# A minibinder against a Chloroflexota histidine kinase

The target was a histidine kinase from Chloroflexota, possibly a single domain of it: MSKFVRDVMSRSVITCTPDTPLVEAARRMTDNQINALVVLDEDGEICGLVSRTDLVRVYNQDYAGMTVEDVMTPHVTTVIPDIPVAAAAQLMLDNKVDRLVIVHPRPATQRPVGVLSLSDIVREMARA

The starting design was a minibinder of 63 residues: MTEEERREIVRRWREFAKKYGLEEDEFGVRTVLEIALYLVDRGVFSLEEVIEWLEEALEHLSQ

The predicted pose of the binder on its target:
Amino acid sequence: MSKFVRDVMSRSVITCTPDTPLVEAARRMTDNQINALVVLDEDGEICGLVSRTDLVRVYNQDYAGMTVEDVMTPHVTTVIPDIPVAAAAQLMLDNKVDRLVIVHPRPATQRPVGVLSLSDIVREMARA
Amino acid sequence: MTEEERREIVRRWREFAKKYGLEEDEFGVRTVLEIALYLVDRGVFSLEEVIEWLEEALEHLSQ
């Protein structure tokens, strides 16, 4: 029996909005010691993901005037906690993403409950 | 995957959803089906492995 995403994922979900200034997003990542923020629209729906790499990509531009929407990944791959890590790994490969947002299986609204990263999968491999 | 494998996955998913009192149109219940089909189609799980996981996942959702 393979492990489930709920057993491996990071449960520390920090959010922002598309209007969040990049400087504020960087502060949230630094202050919370995390590498990505889940972007929620005004209805609380997941609309993107912004990572340290997204921020670094614009370091040599006028980033002080930019918001999360300018750099975020708008096509977020989501799954529920009750899927095998093997499925999540394959989804990351097939969708060419470094992270999945994990959502509650009983939604009125897709509520993020975790983030699964390549680092989480590698850490799990190291425990074997 | 074969049409026979697909039909068996759907059949067992319905069976387990009924067993655990789940509605087939619930987001989590449908997601489990989608992932089951994906796992077999991509060759990540065998048919037998996915059916074992299907029951475990649906049982957990019912709690």
């Amino acid at each position: 029996m393979s492990k489930f995403v709920r057993d491996v994922m990071s449960r520390s979900v920090i959010t922002c909005t598309p209007d969040t200034p990049l400087v504020e997003a960087a502060r949230r990542m630094t202050d919370n010691q995390i590498n990505a923020l889940v972007v929620l629209d005004e209805d609380g729906e997941i609309c993107g993901l912004v990572s340290r790499t997204d921020l670094v990509r614009v370091y040599n531009q006028d980033y002080a005037g930019m918001t999360v929407e300018d750099v975020m990944t708008p096509h977020v791959t989501t799954v529920i906690p009750d899927i095998p890590v093997a499925a999540a790994a394959q989804l990351m490969l097939d969708n060419k993403v470094d992270r999945l947002v994990i959502v509650h299986p009983r939604p009125a609204t897709q509520r993020p409950v975790g983030v699964l990263s390549l680092s989480d999968i590698v850490r799990e491999m190291a425990r074997a | 995957m074969t049409e026979e494998e697909r039909r068996e996955i759907v059949r067992r998913w319905r069976e387990f959803a009924k067993k655990y009192g789940l509605e087939e149109d619930e987001f989590g219940v449908r997601t489990v089906l989608e992932i089951a089909l994906y796992l077999v189609d991509r060759g990540v799980f065998s048919l037998e492995e996915v059916i074992e996981w299907l029951e475990e996942a649906l049982e957990h959702l019912s709690q």

All structures and binding effects described here were computed, and none was measured.

The site centred on target residues T78 to D94, a stretch running from a loop into a helix. Beside it lay target V103 with the loop that follows, and the target's N-terminal segment. Below, target residues are always identified as such, and all others belong to the binder.

In the starting model, binder helix 2 laid F27, T31, I35 and L39 along a largely nonpolar surface that included target P105, I80, I83 and P84. Y38 formed hydrogen bonds to the backbone of target Q90 and L91 and to target D94, which also made a salt bridge with R42. Helix 3 presented W53, E56, H60 and L61. Each mutant was built on and compared with the template, meaning the best design up to that point.

## The contact with target P105, and binder helix 1

The first mutant combined F27->V and L61->P. F27 had rested against target I80, V103 and P105, and L61 against target P105. The result was a large predicted loss, and the binder could no longer be placed reliably on the target. Valine has much less reach than phenylalanine, and proline disrupts helical hydrogen bonding, so either substitution could have undone this contact.

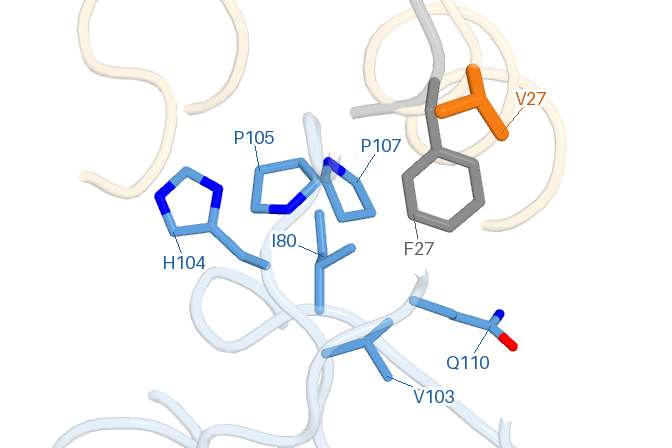
F27->V is shown with the old side chain in gray, the new one in orange and target residues, including I80, V103 and P105, in blue. The close-ups each come from a single predicted structure, whose polar contacts are dashed; the description keeps to bonds found in a majority of the models.

E5->Q removed a charge from a helix 1 residue that had no consistent contact with the target. Predicted binding was essentially unchanged, and the starting design remained the template. Glutamine found no partner on the target either, suggesting that this charge mattered little.

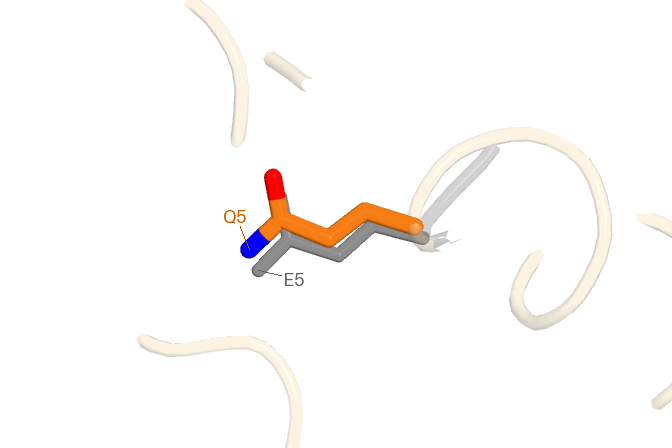
E5->Q is shown, with no target residue near enough to draw.

A17->V enlarged another helix 1 residue that lay off the interface. It was expected neither to help nor to hurt, and was not kept. Valine also stayed clear of the target, and the fold apparently accommodated its branched side chain.

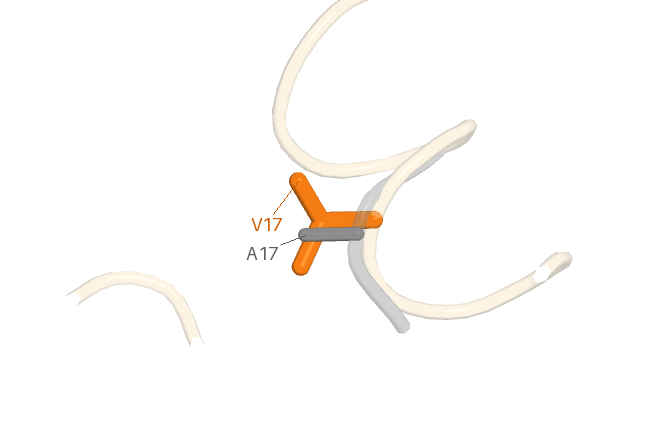
A17->V is shown without target residues, none being close enough.

## Around target D82, I83 and P84

F45->V was paired with E52->P. F45, in the loop between helices 2 and 3, had touched target P84, whereas E52 had no regular partner on the target. The pair gave a predicted loss. V45 now met target M1 instead, and W53 touched that residue too, while Y38 and W53 lost their hydrogen bonds to the target backbone. A proline within helix 3 could explain such distant changes, although its effect was not separated from that of the valine.

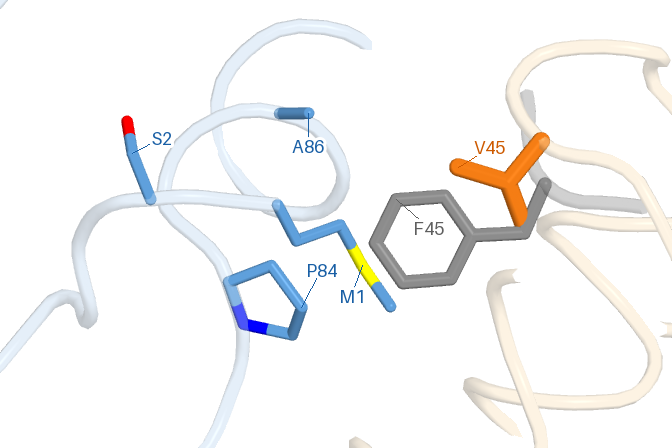
F45->V is shown beside target M1, S2, P84 and A86.

The next mutant carried I35->V and H60->F. I35 had lain against target I83, and H60 had contacted target R6 and D82, forming a hydrogen bond to the aspartate. These substitutions were expected to hurt, and no dependable model of the complex emerged. Phenylalanine cannot supply the histidine's hydrogen bond and valine offers less nonpolar surface, so both were plausible causes.

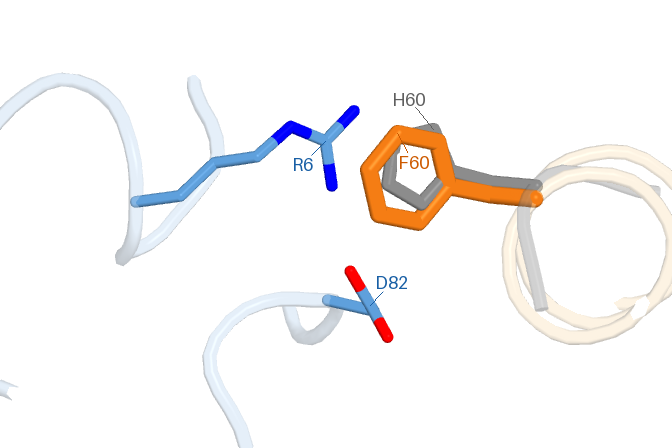
H60->F is shown with target R6 and D82.

I35->L and R42->N altered the same contact with target I83 along with the salt bridge to target D94. A large predicted loss followed, leaving the binding arrangement uncertain. Asparagine is short and neutral and cannot form that salt bridge, while leucine's different branching may have fitted less well against the target.

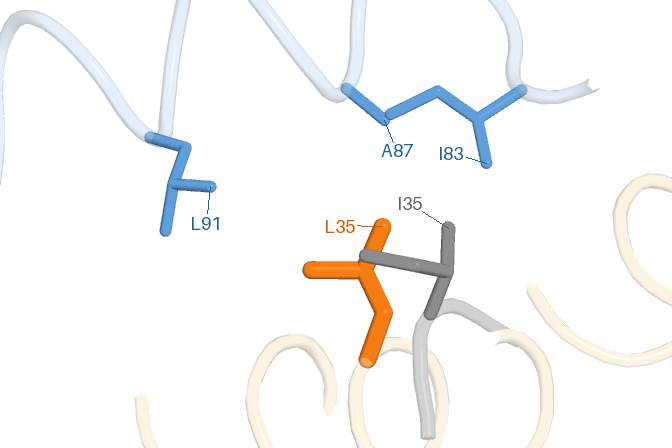
I35->L is shown near target I83, A87 and L91.

## The flanks at target F4 and P105

F27->W enlarged the ring facing target I80, V103 and P105, while E56->R reversed the charge of a residue lying against target F4. The mutant showed a predicted loss. W27 retained the old contacts and reached target P107, but R56 had no lasting hold on the target. The additional contact evidently did not guarantee a better fit.

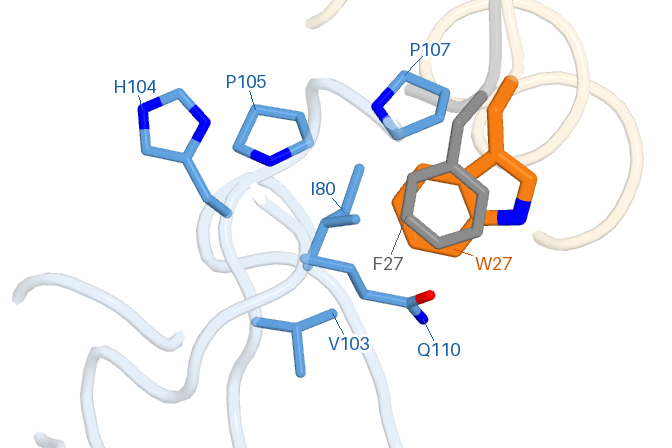
F27->W is shown among target I80, V103, P105 and P107.

E56->R appeared again with F45->R, changing the residues that had touched target F4 and P84, respectively. Predicted binding stayed about level, and the template was retained. Here R56 kept its contact with target F4. R45 and W53 met target M1, and W53 lost its hydrogen bond to the backbone of target D82.

Arginine was thus tolerable at position 56 in this setting, which cast some suspicion on W27 in the preceding mutant. Phenylalanine also seemed dispensable at position 45, pointing toward the proline in the earlier F45->V, E52->P pair.

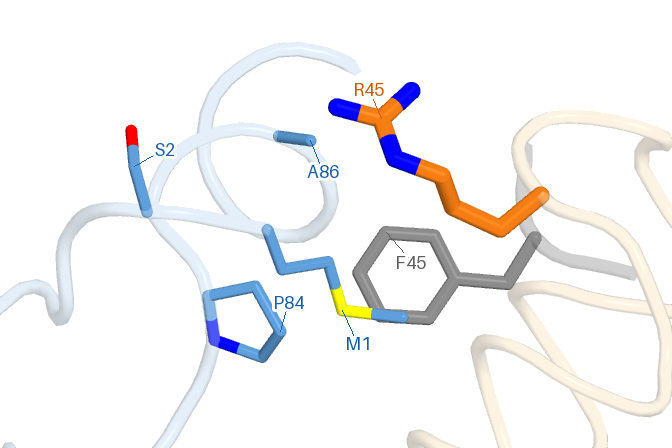
F45->R is shown beside target M1, S2, P84 and A86.

V40->L lengthened a helix 2 side chain that did not engage the target. There was no appreciable predicted change, and it was not carried forward. L40 remained outside the interface, although F27 lost contact with target I80. That contact could apparently lapse at little cost while the phenylalanine kept its other partners.

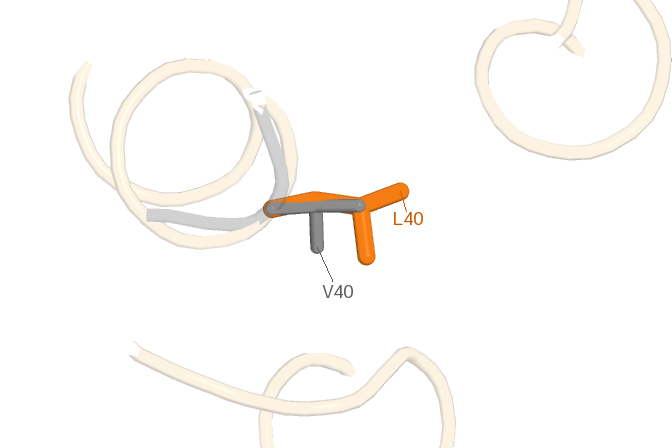
V40->L is shown, with no target residue in drawing range.

F27->Q and E56->K replaced the ring against target I80, V103 and P105 and the acidic residue beside target F4. Together they were expected to hurt greatly, and the model gave no trustworthy placement of the binder. Since position 56 had already accepted a positive charge once, the likelier cause was a polar amide facing a hydrophobic patch.

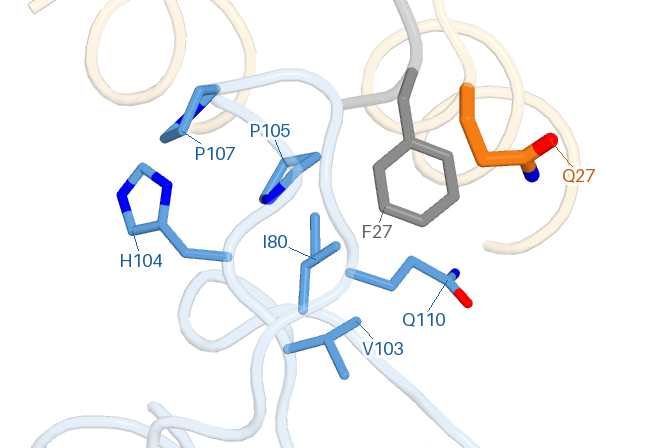
F27->Q is shown facing target I80, V103 and P105.

L61->Y placed an aromatic ring near the end of helix 3, where leucine had touched target P105. This single substitution produced a predicted loss. Y61 kept that contact and added packing and a backbone hydrogen bond with target R106, while F27 came away from target I80. The same lapse had been harmless with V40->L, so the contacts did not readily explain the result.

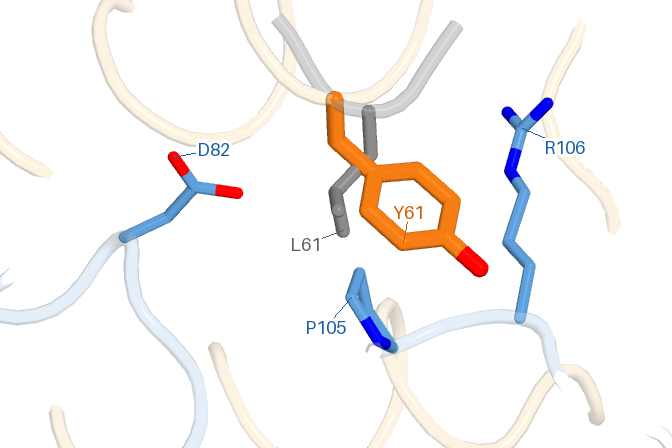
L61->Y is shown with target D82, P105 and R106.

## Helices 2 and 3 across the central target loop

L39->A and W53->Y reduced the size of two side chains near target P84. L39 had contacted target P84 and A87. W53 had covered target F4, I83 and P84 and formed a hydrogen bond to the backbone of target D82. The outcome was a large predicted gain, and this mutant became the template.

A39 made no persistent target contact, whereas Y53 preserved the tryptophan's interactions, including the hydrogen bond, and also reached target M1. Less bulk may have let the helices settle more comfortably over the loop, but neither substitution could be credited alone.

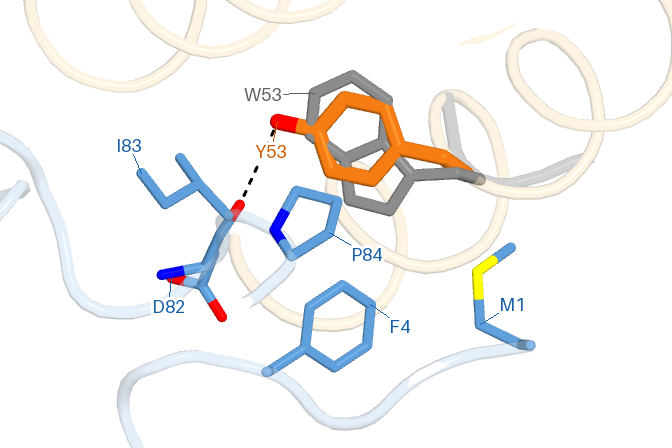
W53->Y is shown with target M1, F4, D82, I83 and P84.

On this template, V32->T was combined with Y53->L. V32 had only grazed target I80 and D82, while Y53 had the packing and hydrogen bond just described. The pair brought a predicted gain, and both substitutions were carried forward.

T32 remained a marginal contact. L53 touched just target F4 and P84, without the hydrogen bond, but F45 now reached target A86 and A57 met target D82. The smaller residue at position 53 may have allowed its neighbours to approach more closely, although threonine could also have contributed.

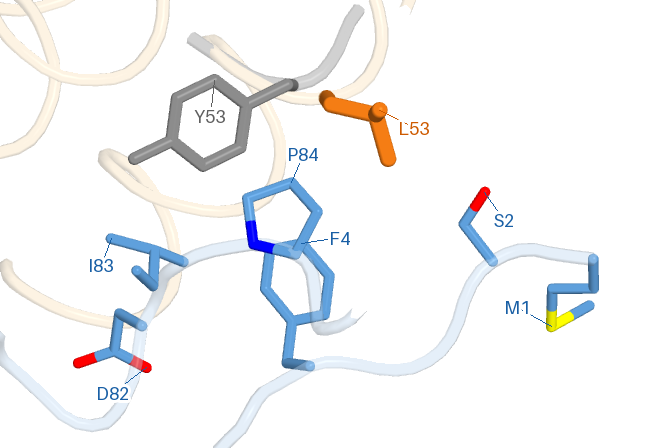
Y53->L is shown near target F4, D82, I83 and P84.

F27->L came next, together with H60->W. In this template F27 touched target I80, V103, P105 and P107, and H60 lay against target R6 while hydrogen bonding to target D82. The predicted loss was large. L27 merely brushed target V103, H104 and P105, and W60 kept only target R6. Leucine probably could not fill the ring's place, and tryptophan seemed unable to reproduce the histidine's geometry.

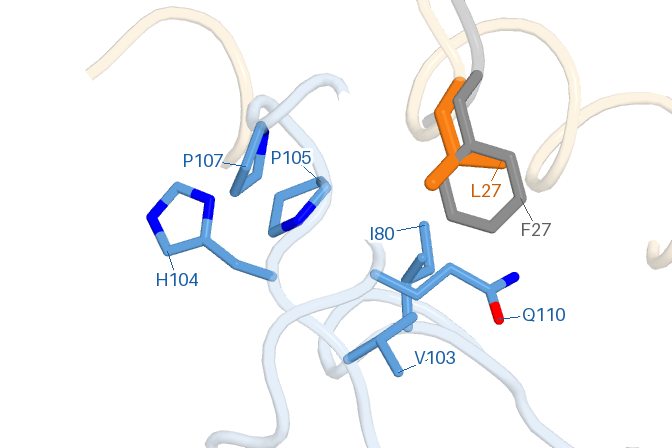
F27->L is shown among target I80, V103, H104, P105 and P107.

F45->L and L53->Y changed a residue touching target P84 and A86 and another touching target F4 and P84. The combination was predicted to be roughly neutral, so the template stood. Y53 regained its earlier packing and hydrogen bond, while L45 kept only target P84. F27 lost target P107, and A57 and L61 lost target D82. Recovered and surrendered interactions may have balanced, leaving no clear verdict between tyrosine and leucine at position 53.

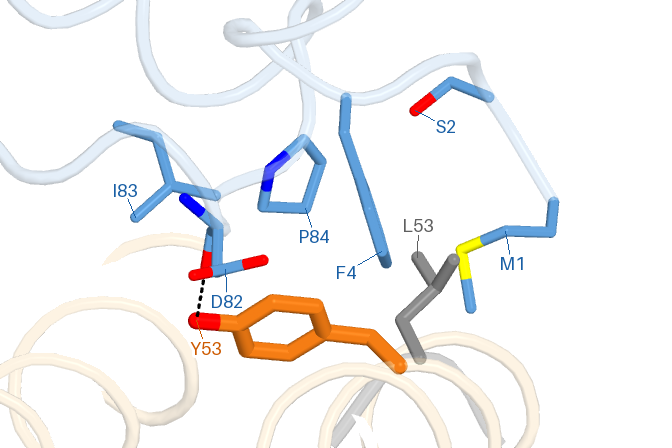
L53->Y is shown with target M1, F4, D82, I83 and P84.

## Around target I80 and the neighbouring loop

T31->M exchanged a short polar side chain, which had rested on target I80, for a longer nonpolar one. It was expected to help, and the mutant became the template. M31 spanned target V79 and I80, and L61 also came into contact with target I80. Because this substitution was made alone, the predicted gain could be assigned to it. Flexible methionine probably followed the hydrophobic surface better, and it also suits a helix better than threonine does.

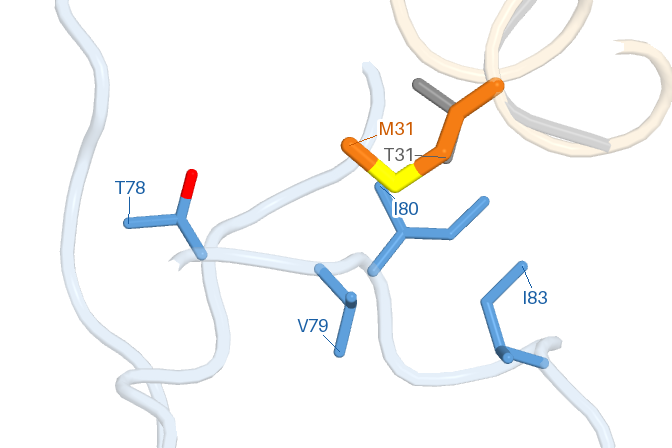
T31->M is shown against target T78, V79, I80 and I83.

L22->V shortened a loop residue that had made only glancing contact with target R106. The prediction hardly moved, and leucine was retained. V22 had no stable target contact, suggesting that the original touch had contributed little.

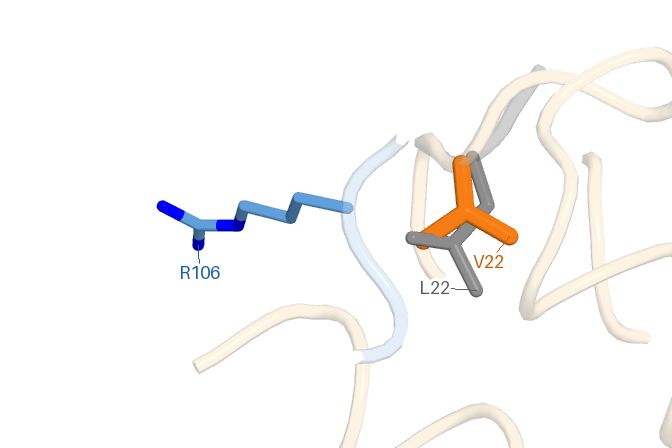
L22->V is shown near target R106.

F27->Y and M31->Y introduced tyrosines a helical turn apart. F27 had contacted target I80, V103, P105 and P107, and M31 target V79 and I80. This mutant registered a predicted loss.

Y31 added contact with target I83 and a hydrogen bond to the backbone of target T78, and L53 picked up target F4. However, Y27 kept only target I80 and P105. Along helix 3, E56 lost a salt bridge to target K3, H60 its packing against target D82, and L61 its contact with target I80. The bulkier pair may have shifted the binder at that helix's expense.

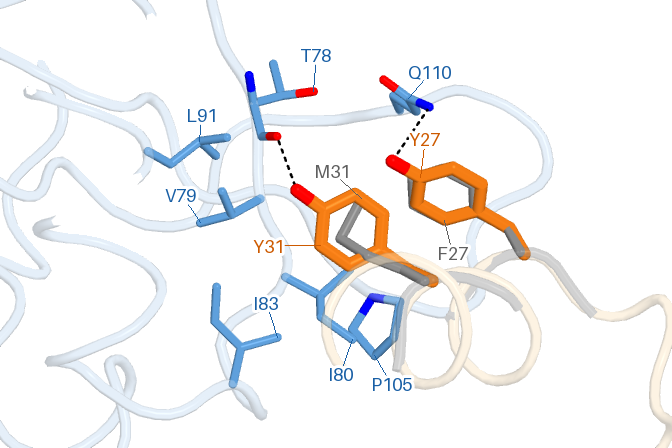
F27->Y and M31->Y are shown with target residues including T78, V79, I80, I83 and P105.

G28->K and A57->Y enlarged two small residues. G28 had formed a main-chain hydrogen bond with the backbone of target P105, and A57 had sat against target D82. The pair was expected to hurt severely, and no convincing bound arrangement was found. Both positions lay close to the target, so crowding at either was a reasonable explanation.

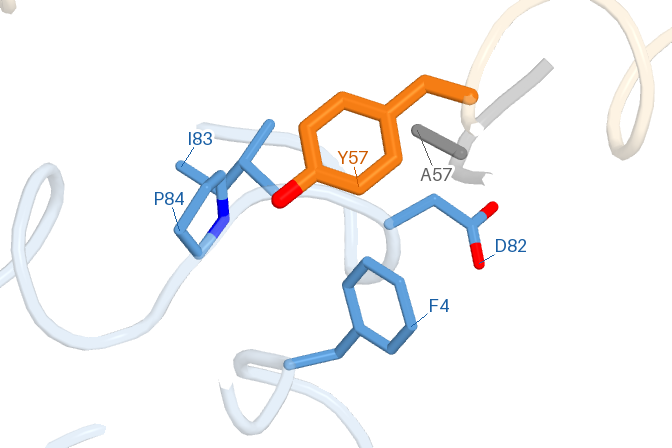
A57->Y is shown beside target F4, D82, I83 and P84.

## The whole interface

The best design carried T31->M, V32->T, L39->A and W53->L, which together gave a large predicted gain over the start and a confidently modelled interface.

Its sequence was: MTEEERREIVRRWREFAKKYGLEEDEFGVRMTLEIALYAVDRGVFSLEEVIELLEEALEHLSQ

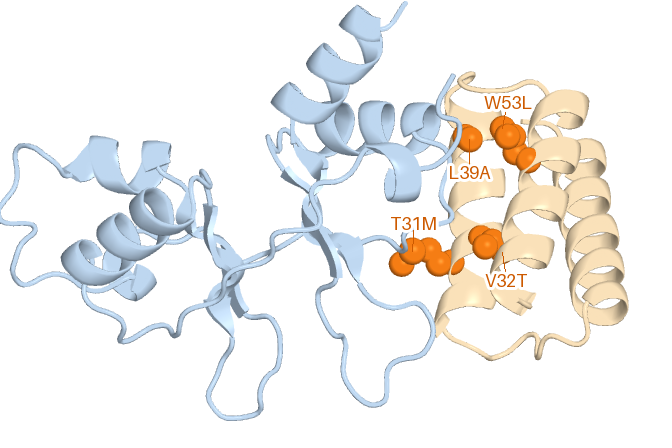
The final complex is shown with the target in pale blue, the binder in pale orange and the side chains that differ from the start as orange spheres.

The predictions favored nonpolar side chains of well-matched size along the target's loops. These were phenylalanine at 27 against target I80, V103, P105 and P107, methionine at 31 across target V79 and I80, isoleucine at 35 against target I83, and leucine at 61. Of these, only positions 31 and 61 were tested singly. Near target P84, the better designs had less bulk, with alanine at 39 and leucine or tyrosine at 53.

The favored designs also kept polar partners for the target's acidic residues: H60 for target D82, and Y38 and R42 for target D94. Y38 was never varied, so its importance was inferred from its contacts alone. Positions 45 and 56 accepted other side chains in some combinations, and substitutions at 5, 17, 22 and 40 made little predicted difference.

The predictions argued against replacing F27 or H60, putting proline into helix 3, or placing large side chains at 28 and 57, although that evidence came from paired substitutions. They favored a close fit across both helices over any one added contact or hydrogen bond.